The binder covers a surface of RNA 2',3'-cyclic phosphodiesterase from Bacillaceae where strands present aromatic side chains, histidines and threonines, flanked by loops and accompanied by several positively charged arginines and lysines.

Target sequence: MYFGGYLVGRDHNFFALSLPEDVKREMWSYFETYKGNLPFKTWVHQEDYHITLAFLGGAEQNMLAEAIDLVRSSLQQEEIGSFSLRIDKLGVFGQADSPRIFWAGLKESPPLHTVRKGVYDACLKAGFQLETRPFKPHITVARRWQDESAYSKELFKPKEWMFMANEVVLYKTNMHQTPKYERIAIFPLR

Starting minibinder, 63 residues: MTRYEKKKRIVRKAYEGMKEEGFYDPEDALDEYMTDEDEEVIEDEEEYFELADEVLELLIRNR

Modelled complex:
């Protein structure tokens, strides 16, 4: 038993909005047609697509259990139902001609910010310390450009998707698996 | 450099890189800013998560 200092759990967790299976499949199929033009080192498995709401890192089990209860209560109390989201852009983080993250971005969505606030505040109430950067929702789809030629938006056609967001999920990271993220708790939005 | 010093350098590099280049989660930052040589310093999954927690701590403190 470990007391004193931090109790470091083996599990790393985050809350996210999951995507419906059909849109994950459609996104995967679209990116498959462009992989030859977009030499990223790693492409995210379709089952791992998500929108991170709160990153917890190493989680003490008692605090995690409390966060689960508080998130469930928050989403029920607000009566947050399913809502439409539009993926309306593809973009990058990192250096413009050699990006580190290729992501799908969302059209502005007030319900998404409401869900995020509920989850974020519940995690704070459960005792987690959380980062305070502005919420910038996105879906990571690939990592680390690996070519001497520059990345350019001209290497793929623009694409949009619309879907009903219908569940928040608590994920656990498993470094040595594909898909990498294990669904620990599920919080349906009506 | 000691192993401890190499790990602190990895954490700092990931943190500084994410601040300058985008909205990364701590695990993504480690993955993106570690070189192959850096990866050899990390012995197992537990150690990797400890480094991700250190990045998160820097992000929480904003420094």
């Amino acid at each position: 038993m470990y007391f004193g200092g931090y109790l470091v759990g083996r599990d790393h967790n985050f809350f996210a909005l999951s995507l419906p299976e059909d849109v994950k499949r459609e996104m995967w199929s679209y990116f498959e047609t462009y992989k030859g033009n977009l030499p990223f080192k790693t492409w995210v498995h379709q089952e791992d697509y998500h929108i991170t709401l709160a990153f917890l890192g190493g989680a003490e089990q008692n605090m995690l259990a409390e966060a689960i209860d508080l998130v469930r209560s928050s989403l029920q109390q607000e009566e947050i139902g399913s809502f439409s989201l539009r993926i309306d852009k593809l973009g990058v983080f990192g250096q413009a001609d050699s990006p580190r993250i290729f992501w799908a971005g969302l059209k502005e969505s007030p319900p998404l910010h409401t869900v995020r606030k509920g989850v974020y505040d519940a995690c704070l109430k459960a005792g987690f310390q959380l980062e305070t950067r502005p919420f910038k929702p996105h879906i990571t789809v690939a990592r680390r450009w690996q070519d001497e030629s520059a990345y350019s938006k001209e290497l793929f056609k623009p694409k949009e998707w619309m879907f009903m967001a219908n569940e928040v999920v608590l994920y656990k990271t498993n470094m040595h698996q594909t898909p990498k993220y294990e669904r620990i708790a599920i919080f349906p939005l009506r | 450099m000691t192993r401890y010093e190499k790990k602190k350098r990895i954490v700092r590099k990931a943190y500084e890189g994410m601040k300058e280049e985008g909205f990364y989660d701590p695990e993504d930052a480690l993955d993106e800013y570690m070189t192959d040589e850096d990866e050899e310093v990390i012995e197992d999954e537990e150690e990797y998560f400890e480094l991700a927690d250190e990045v998160l701590e820097l992000l929480i403190r904003n420094r």

Every structure and binding effect here is computed, not measured. Each variant edits the running best, which at first is the starting binder.

Do Asp25Asn and Asp53Pro give this binder better affinity than the running best has?

Result: No, far poorer predicted affinity. Binder Asp25 originally hydrogen-bonds to target Thr52, and Asp53 to target His12 and the Gly58 backbone. The variant cannot be placed reliably on the target. Proline may disrupt helix 4, though the loop edit at 25 could also contribute.

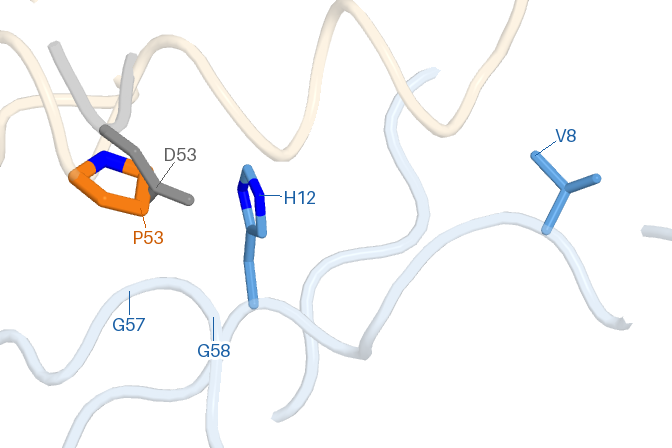
Asp53Pro near target His12 and Gly58, with the old side chain gray, the new one orange and target residues blue. Here and below, any dashes link polar atoms that lie close in one sampled model; a bond that most other predictions lack is treated as absent in the text.

I'm curious: do Glu21Asn and Tyr24Leu leave the target bound more firmly?

Result: No, about as firmly in the prediction. Binder loop position 21 trades target Gly94 and an Arg100 salt bridge for Phe93 and a backbone hydrogen bond to Arg133. Leu24 retains tyrosine's contacts with target Phe93 and Ile101, suggesting that the ring is dispensable.

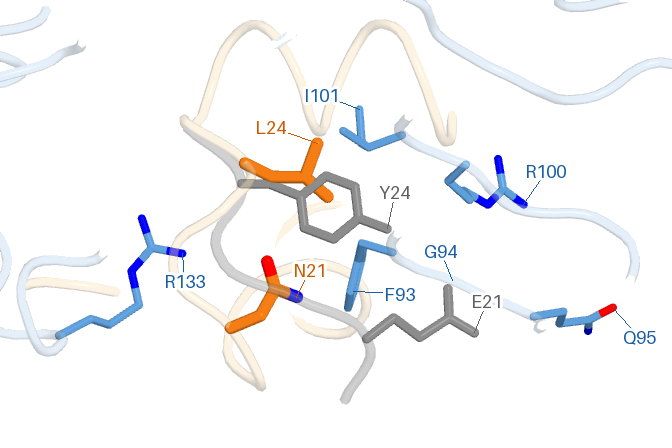
Tyr24Leu and Glu21Asn beside target Phe93, Arg100, Ile101 and Arg133.

Would dropping Glu32Val with Glu45Gln from the panel mean missing a better binder?

Result: Yes, it is predicted to bind better, and both edits carry forward. In binder helix 2, Val32 gives up a salt bridge to target Arg144 but nestles against Ile101 and the arginines, whose hydrocarbon stems may suit it. Gln45, in helix 4, preserves a hydrogen bond to the target's Met175 backbone. Binder Asp31 gains salt bridges to target Arg143 and Lys180. Neither edit can be credited alone.

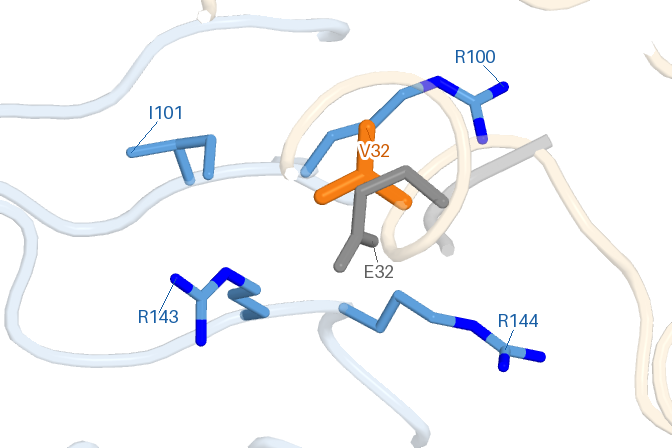
Glu32Val among target Arg100, Ile101, Arg143 and Arg144.

With Glu21Asn and Phe23Ser, would the binder hold the target more firmly?

Result: No, the modelled hold is about as firm as before. Both loop residues now touch target Phe93, with position 21 leaving target Gly94 and Arg100, and 23 leaving Arg133 and Lys136. This stretch appears adaptable.

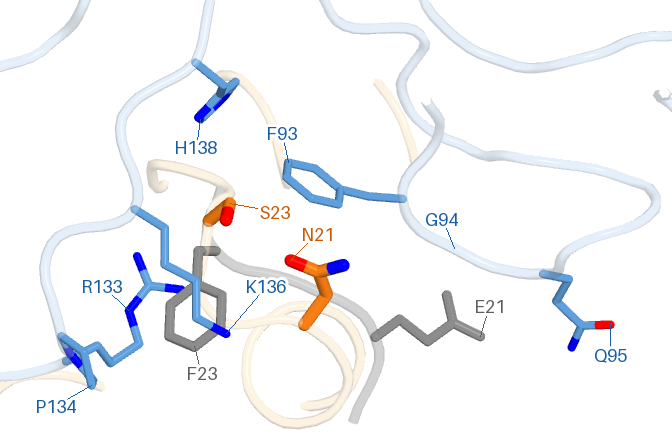
Phe23Ser and Glu21Asn near target Phe93, Gly94, Arg133 and Lys136.

Should the variant with Asp31Glu and Val32Tyr bind worse than the running best?

Result: Yes, it is predicted to bind far worse. Binder Glu31 keeps the salt bridge to target Arg143 but loses Lys180. Tyr32 touches only target Arg100, losing Ile101, Arg143 and Arg144. Its ring may be too large for valine's niche.

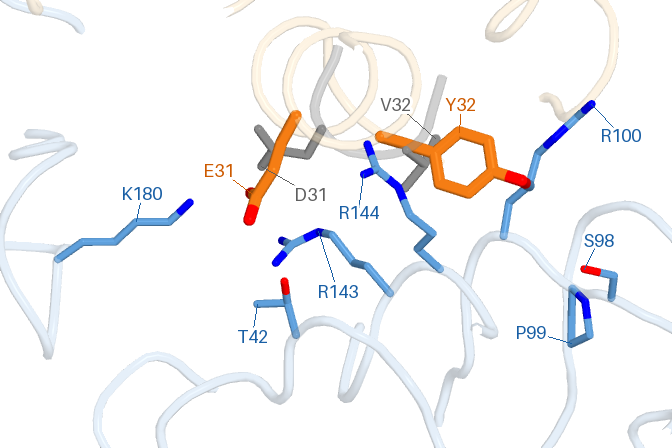
Val32Tyr and Asp31Glu near target Arg100, Arg143, Arg144 and Lys180.

Do Gln45Asn and Leu56Phe give the binder better affinity?

Result: No, poorer computed affinity. The shorter Asn45 hydrogen-bonds to target His176 instead of the Met175 backbone, while Phe56, also in helix 4, stays against target Phe55. Binder Glu27 switches from target His12 and Thr173 to His50 and Thr52. These replacement bonds may be less favorable.

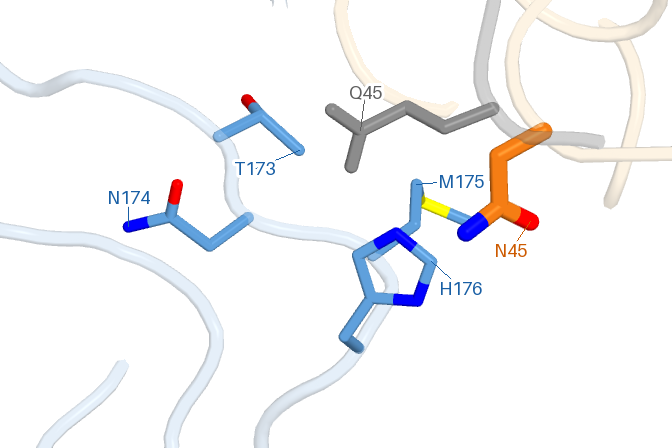
Gln45Asn beside target Met175 and His176.

I'd appreciate your insight: do Asp53Leu and Leu56Phe leave the target bound more firmly?

Result: No, much less firmly, as modelled. Leu53 touches target His12 and Phe55 but cannot reproduce aspartate's hydrogen bonds to His12 and Gly58. Phe56 extends its contacts to target Leu56 and Gly57, and the binder shifts position. Extra nonpolar contact seems a poor substitute for those bonds.

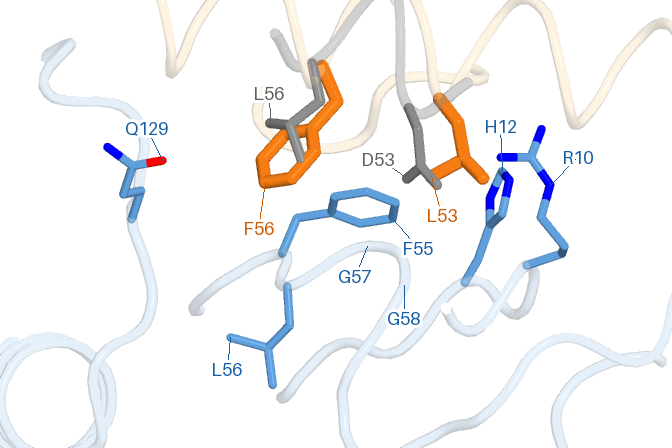
Asp53Leu and Leu56Phe near target His12, Phe55 and Gly58.

If I leave out Asp25Glu with Tyr48Ala, do I miss a better binder?

Result: No, predicted binding declines. Glu25 retains contacts with target Thr52 and Phe55. Ala48, in helix 4, still touches target Met175, though a methyl group offers less surface than a ring. That may matter, as may the loss of binder Asp31's salt bridges.

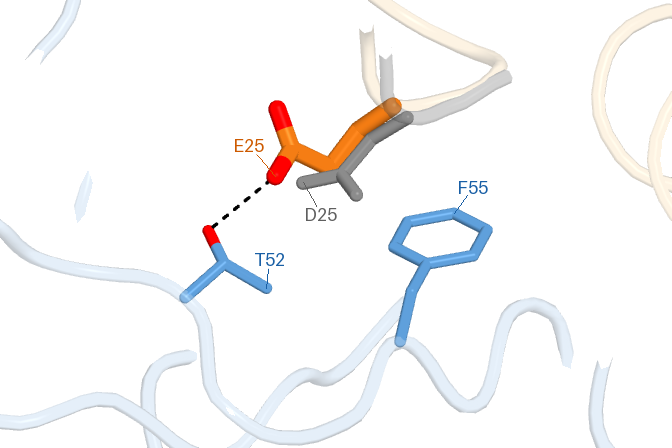
Asp25Glu beside target Thr52 and Phe55.

If the binder carried Glu27Phe and Asp28Gly, would it hold on more firmly?

Result: No, less firmly by prediction. Phe27 still lies against target Phe55 and Thr173 but lacks glutamate's hydrogen bonds to His12 and Thr173. Gly28 forfeits the salt bridge to target Arg143 and may also loosen helix 2.

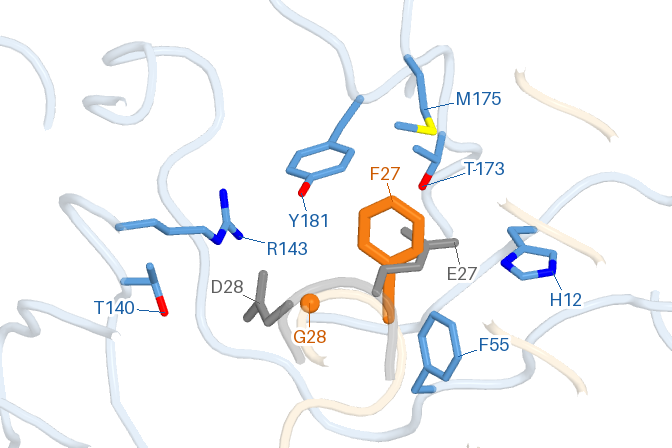
Glu27Phe and Asp28Gly near target His12, Phe55, Arg143 and Thr173.

May I ask whether Glu27Asn with Phe49Tyr should bind worse than the running best?

Result: Yes, far worse binding is expected. Asn27 hydrogen-bonds to target Thr173 but no longer to His12. In helix 4, Tyr49 loses phenylalanine's backbone hydrogen bond to target His12 and exchanges Asp11 and Thr173 for Arg10 and Met175. Weakened anchoring around His12 is a plausible cause.

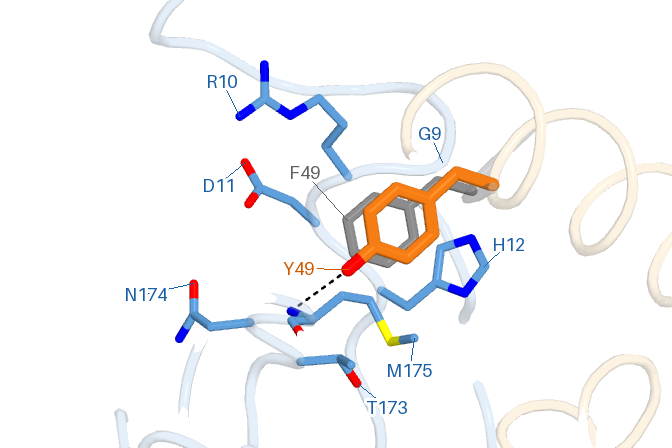
Phe49Tyr near target Arg10, His12, Thr173 and Met175.

Do Glu27Gln and Phe49Val give better affinity than the running best has?

Result: No, much poorer predicted affinity. Gln27 rests against target Phe14 and Phe55 without the bonds to His12 and Thr173. The smaller Val49 touches target His12 and Met175 but loses its backbone bond to His12. The same network seems to suffer, through either edit or both.

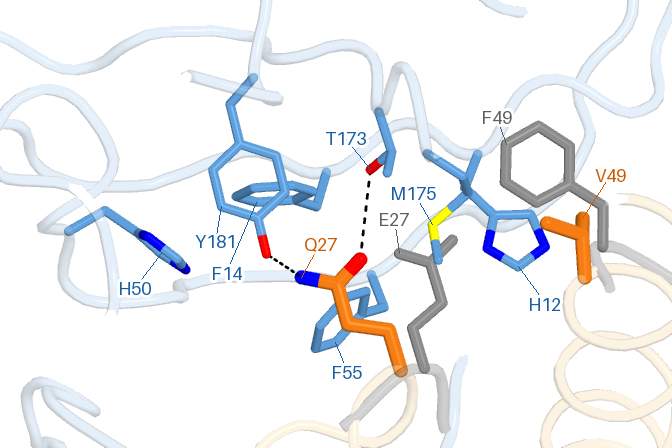
Glu27Gln and Phe49Val near target His12, Phe14, Phe55 and Met175.

I'm curious: do Tyr24Leu and Arg63Gln leave the target bound more firmly?

Result: Yes, more firmly in the prediction, and both edits join the running best. The binder's terminal Arg63 only grazes target Thr132, whereas Gln63 hydrogen-bonds to it and to the Leu130 and Thr132 backbones. Leu24 leaves target Phe93 but retains Ile101 and a backbone bond to Arg133. Tyr24Leu made little difference alongside Glu21Asn, so the new amide is a plausible contributor, although it is not tested alone.

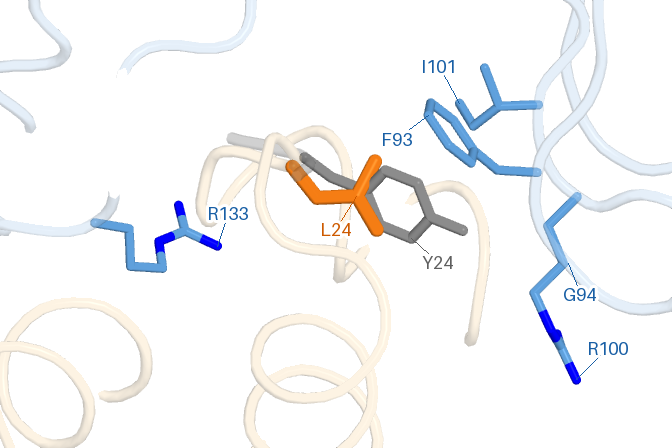
Tyr24Leu beside target Phe93, Ile101 and Arg133.

Would dropping Tyr33Gln with Phe49Thr mean missing a better binder?

Result: No, computed binding declines sharply. In helix 2, Tyr33 lies against target Arg100, which Gln33 scarcely reaches. Thr49 keeps the backbone bond to target His12 but loses Asp11 and Thr173. Broad aromatic surfaces probably help at one or both positions.

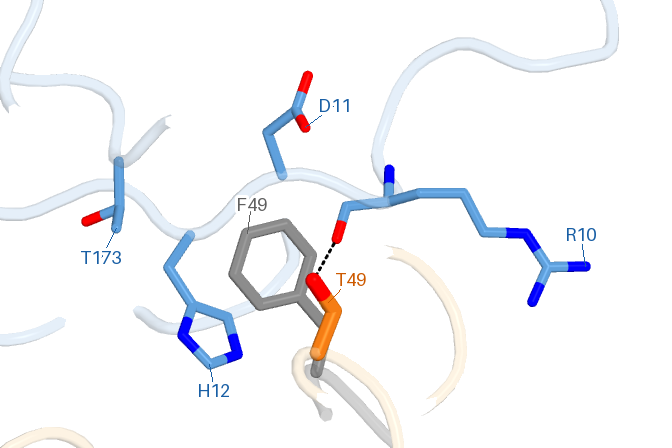
Phe49Thr near target Asp11, His12 and Thr173.

With Asp31Glu and Glu50Ala, would the binder hold the target more firmly?

Result: No, about as firmly as before, by prediction. Glu31 keeps the salt bridge to target Lys180 and adds one to Arg143. Position 50, in helix 4, makes no lasting target contact either way. This tolerance points to Val32Tyr as the likelier problem in the earlier pairing with Asp31Glu.

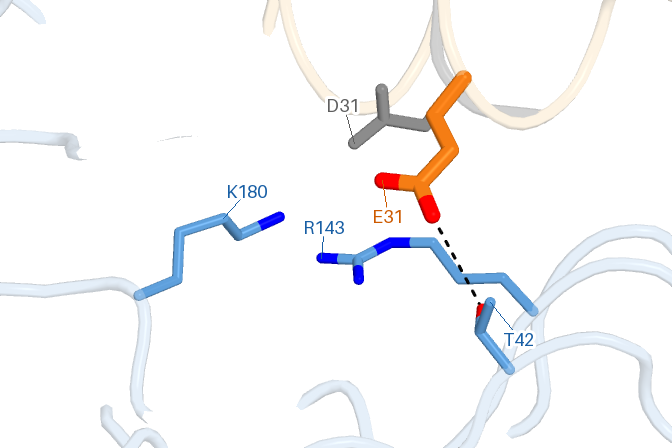
Asp31Glu beside target Arg143 and Lys180.

Should the variant with Val32Met and Gln45Val bind worse than the running best?

Result: Yes, it is modelled as binding far worse. The longer Met32 reaches target Phe93 but leaves Arg143. Val45 touches target Met175 and His176, yet its side chain cannot hydrogen-bond to the Met175 backbone. Binder Glu27, Asp31 and Tyr33 also lose contacts, suggesting a wider disturbance.

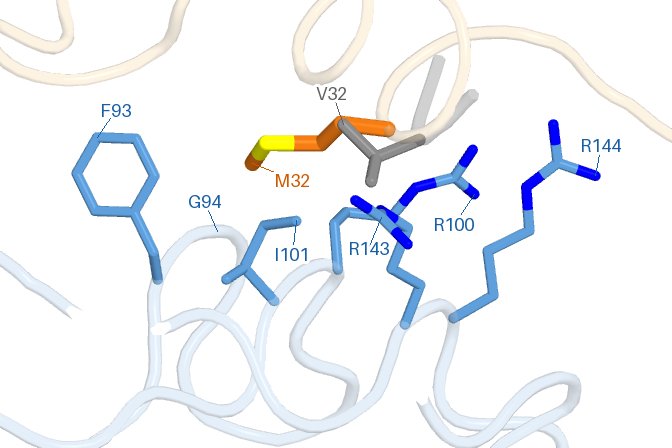
Val32Met among target Phe93, Arg100, Ile101 and Arg143.

Do Gln45Met and Tyr48Val give the binder better affinity?

Result: No, far poorer expected affinity. Binder Gln45 and Tyr48 both lie against target Met175, while neither replacement maintains contact with the target. Removing the amide and the ring together apparently releases this part of helix 4.

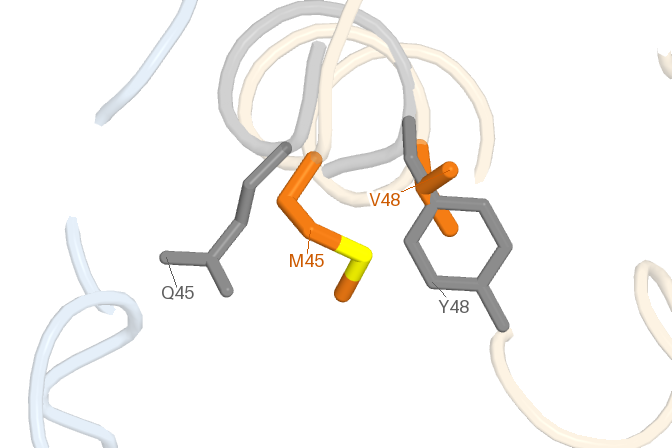
Gln45Met and Tyr48Val, with the old binder laid onto the new pose and no target residue near enough to draw.

The best design overall carries Tyr24Leu, Glu32Val, Glu45Gln and Arg63Gln, and is predicted to bind far better than the start, with a confidently modelled interface.

Final sequence: MTRYEKKKRIVRKAYEGMKEEGFLDPEDALDVYMTDEDEEVIEDQEEYFELADEVLELLIRNQ

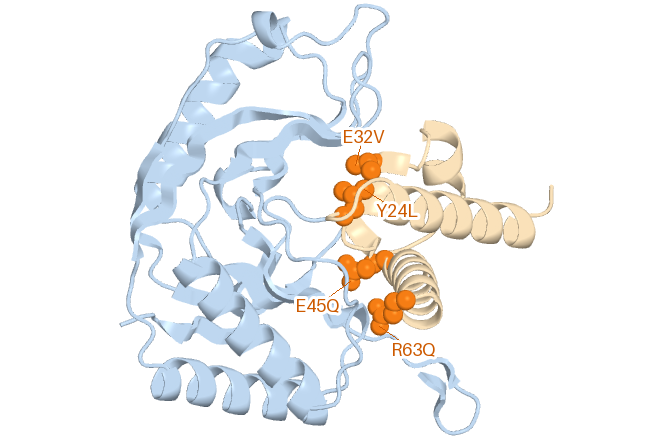
The final complex, with the target pale blue, the binder pale orange and side chains that differ from the start as orange spheres.

What, then, does this target want from a binder?

The predictions favor well-placed acidic side chains: binder Glu27 and Asp53 hydrogen-bonding to target His12, Asp28 pairing with target Arg143, and either aspartate or glutamate at 31 near target Lys180. They favor compact valine at 32 against target Ile101 and its neighboring arginines, and glutamines at 45 and 63 that reach the target's backbone. Binder rings appear useful at 33, 48 and 49, against target Arg100, Met175 and His12 respectively. Loop positions 21, 23 and 24 are more forgiving.

Because the edits come in pairs, these individual preferences remain inferences. The predictions disfavor variants that remove the acids at 27, 28 or 53, replace Asp25, enlarge Val32 or Leu56, shorten Gln45 or make it nonpolar, or strip away the rings at 33, 48 or 49. Even tyrosine in place of Phe49 appears only in a variant with much weaker predicted binding.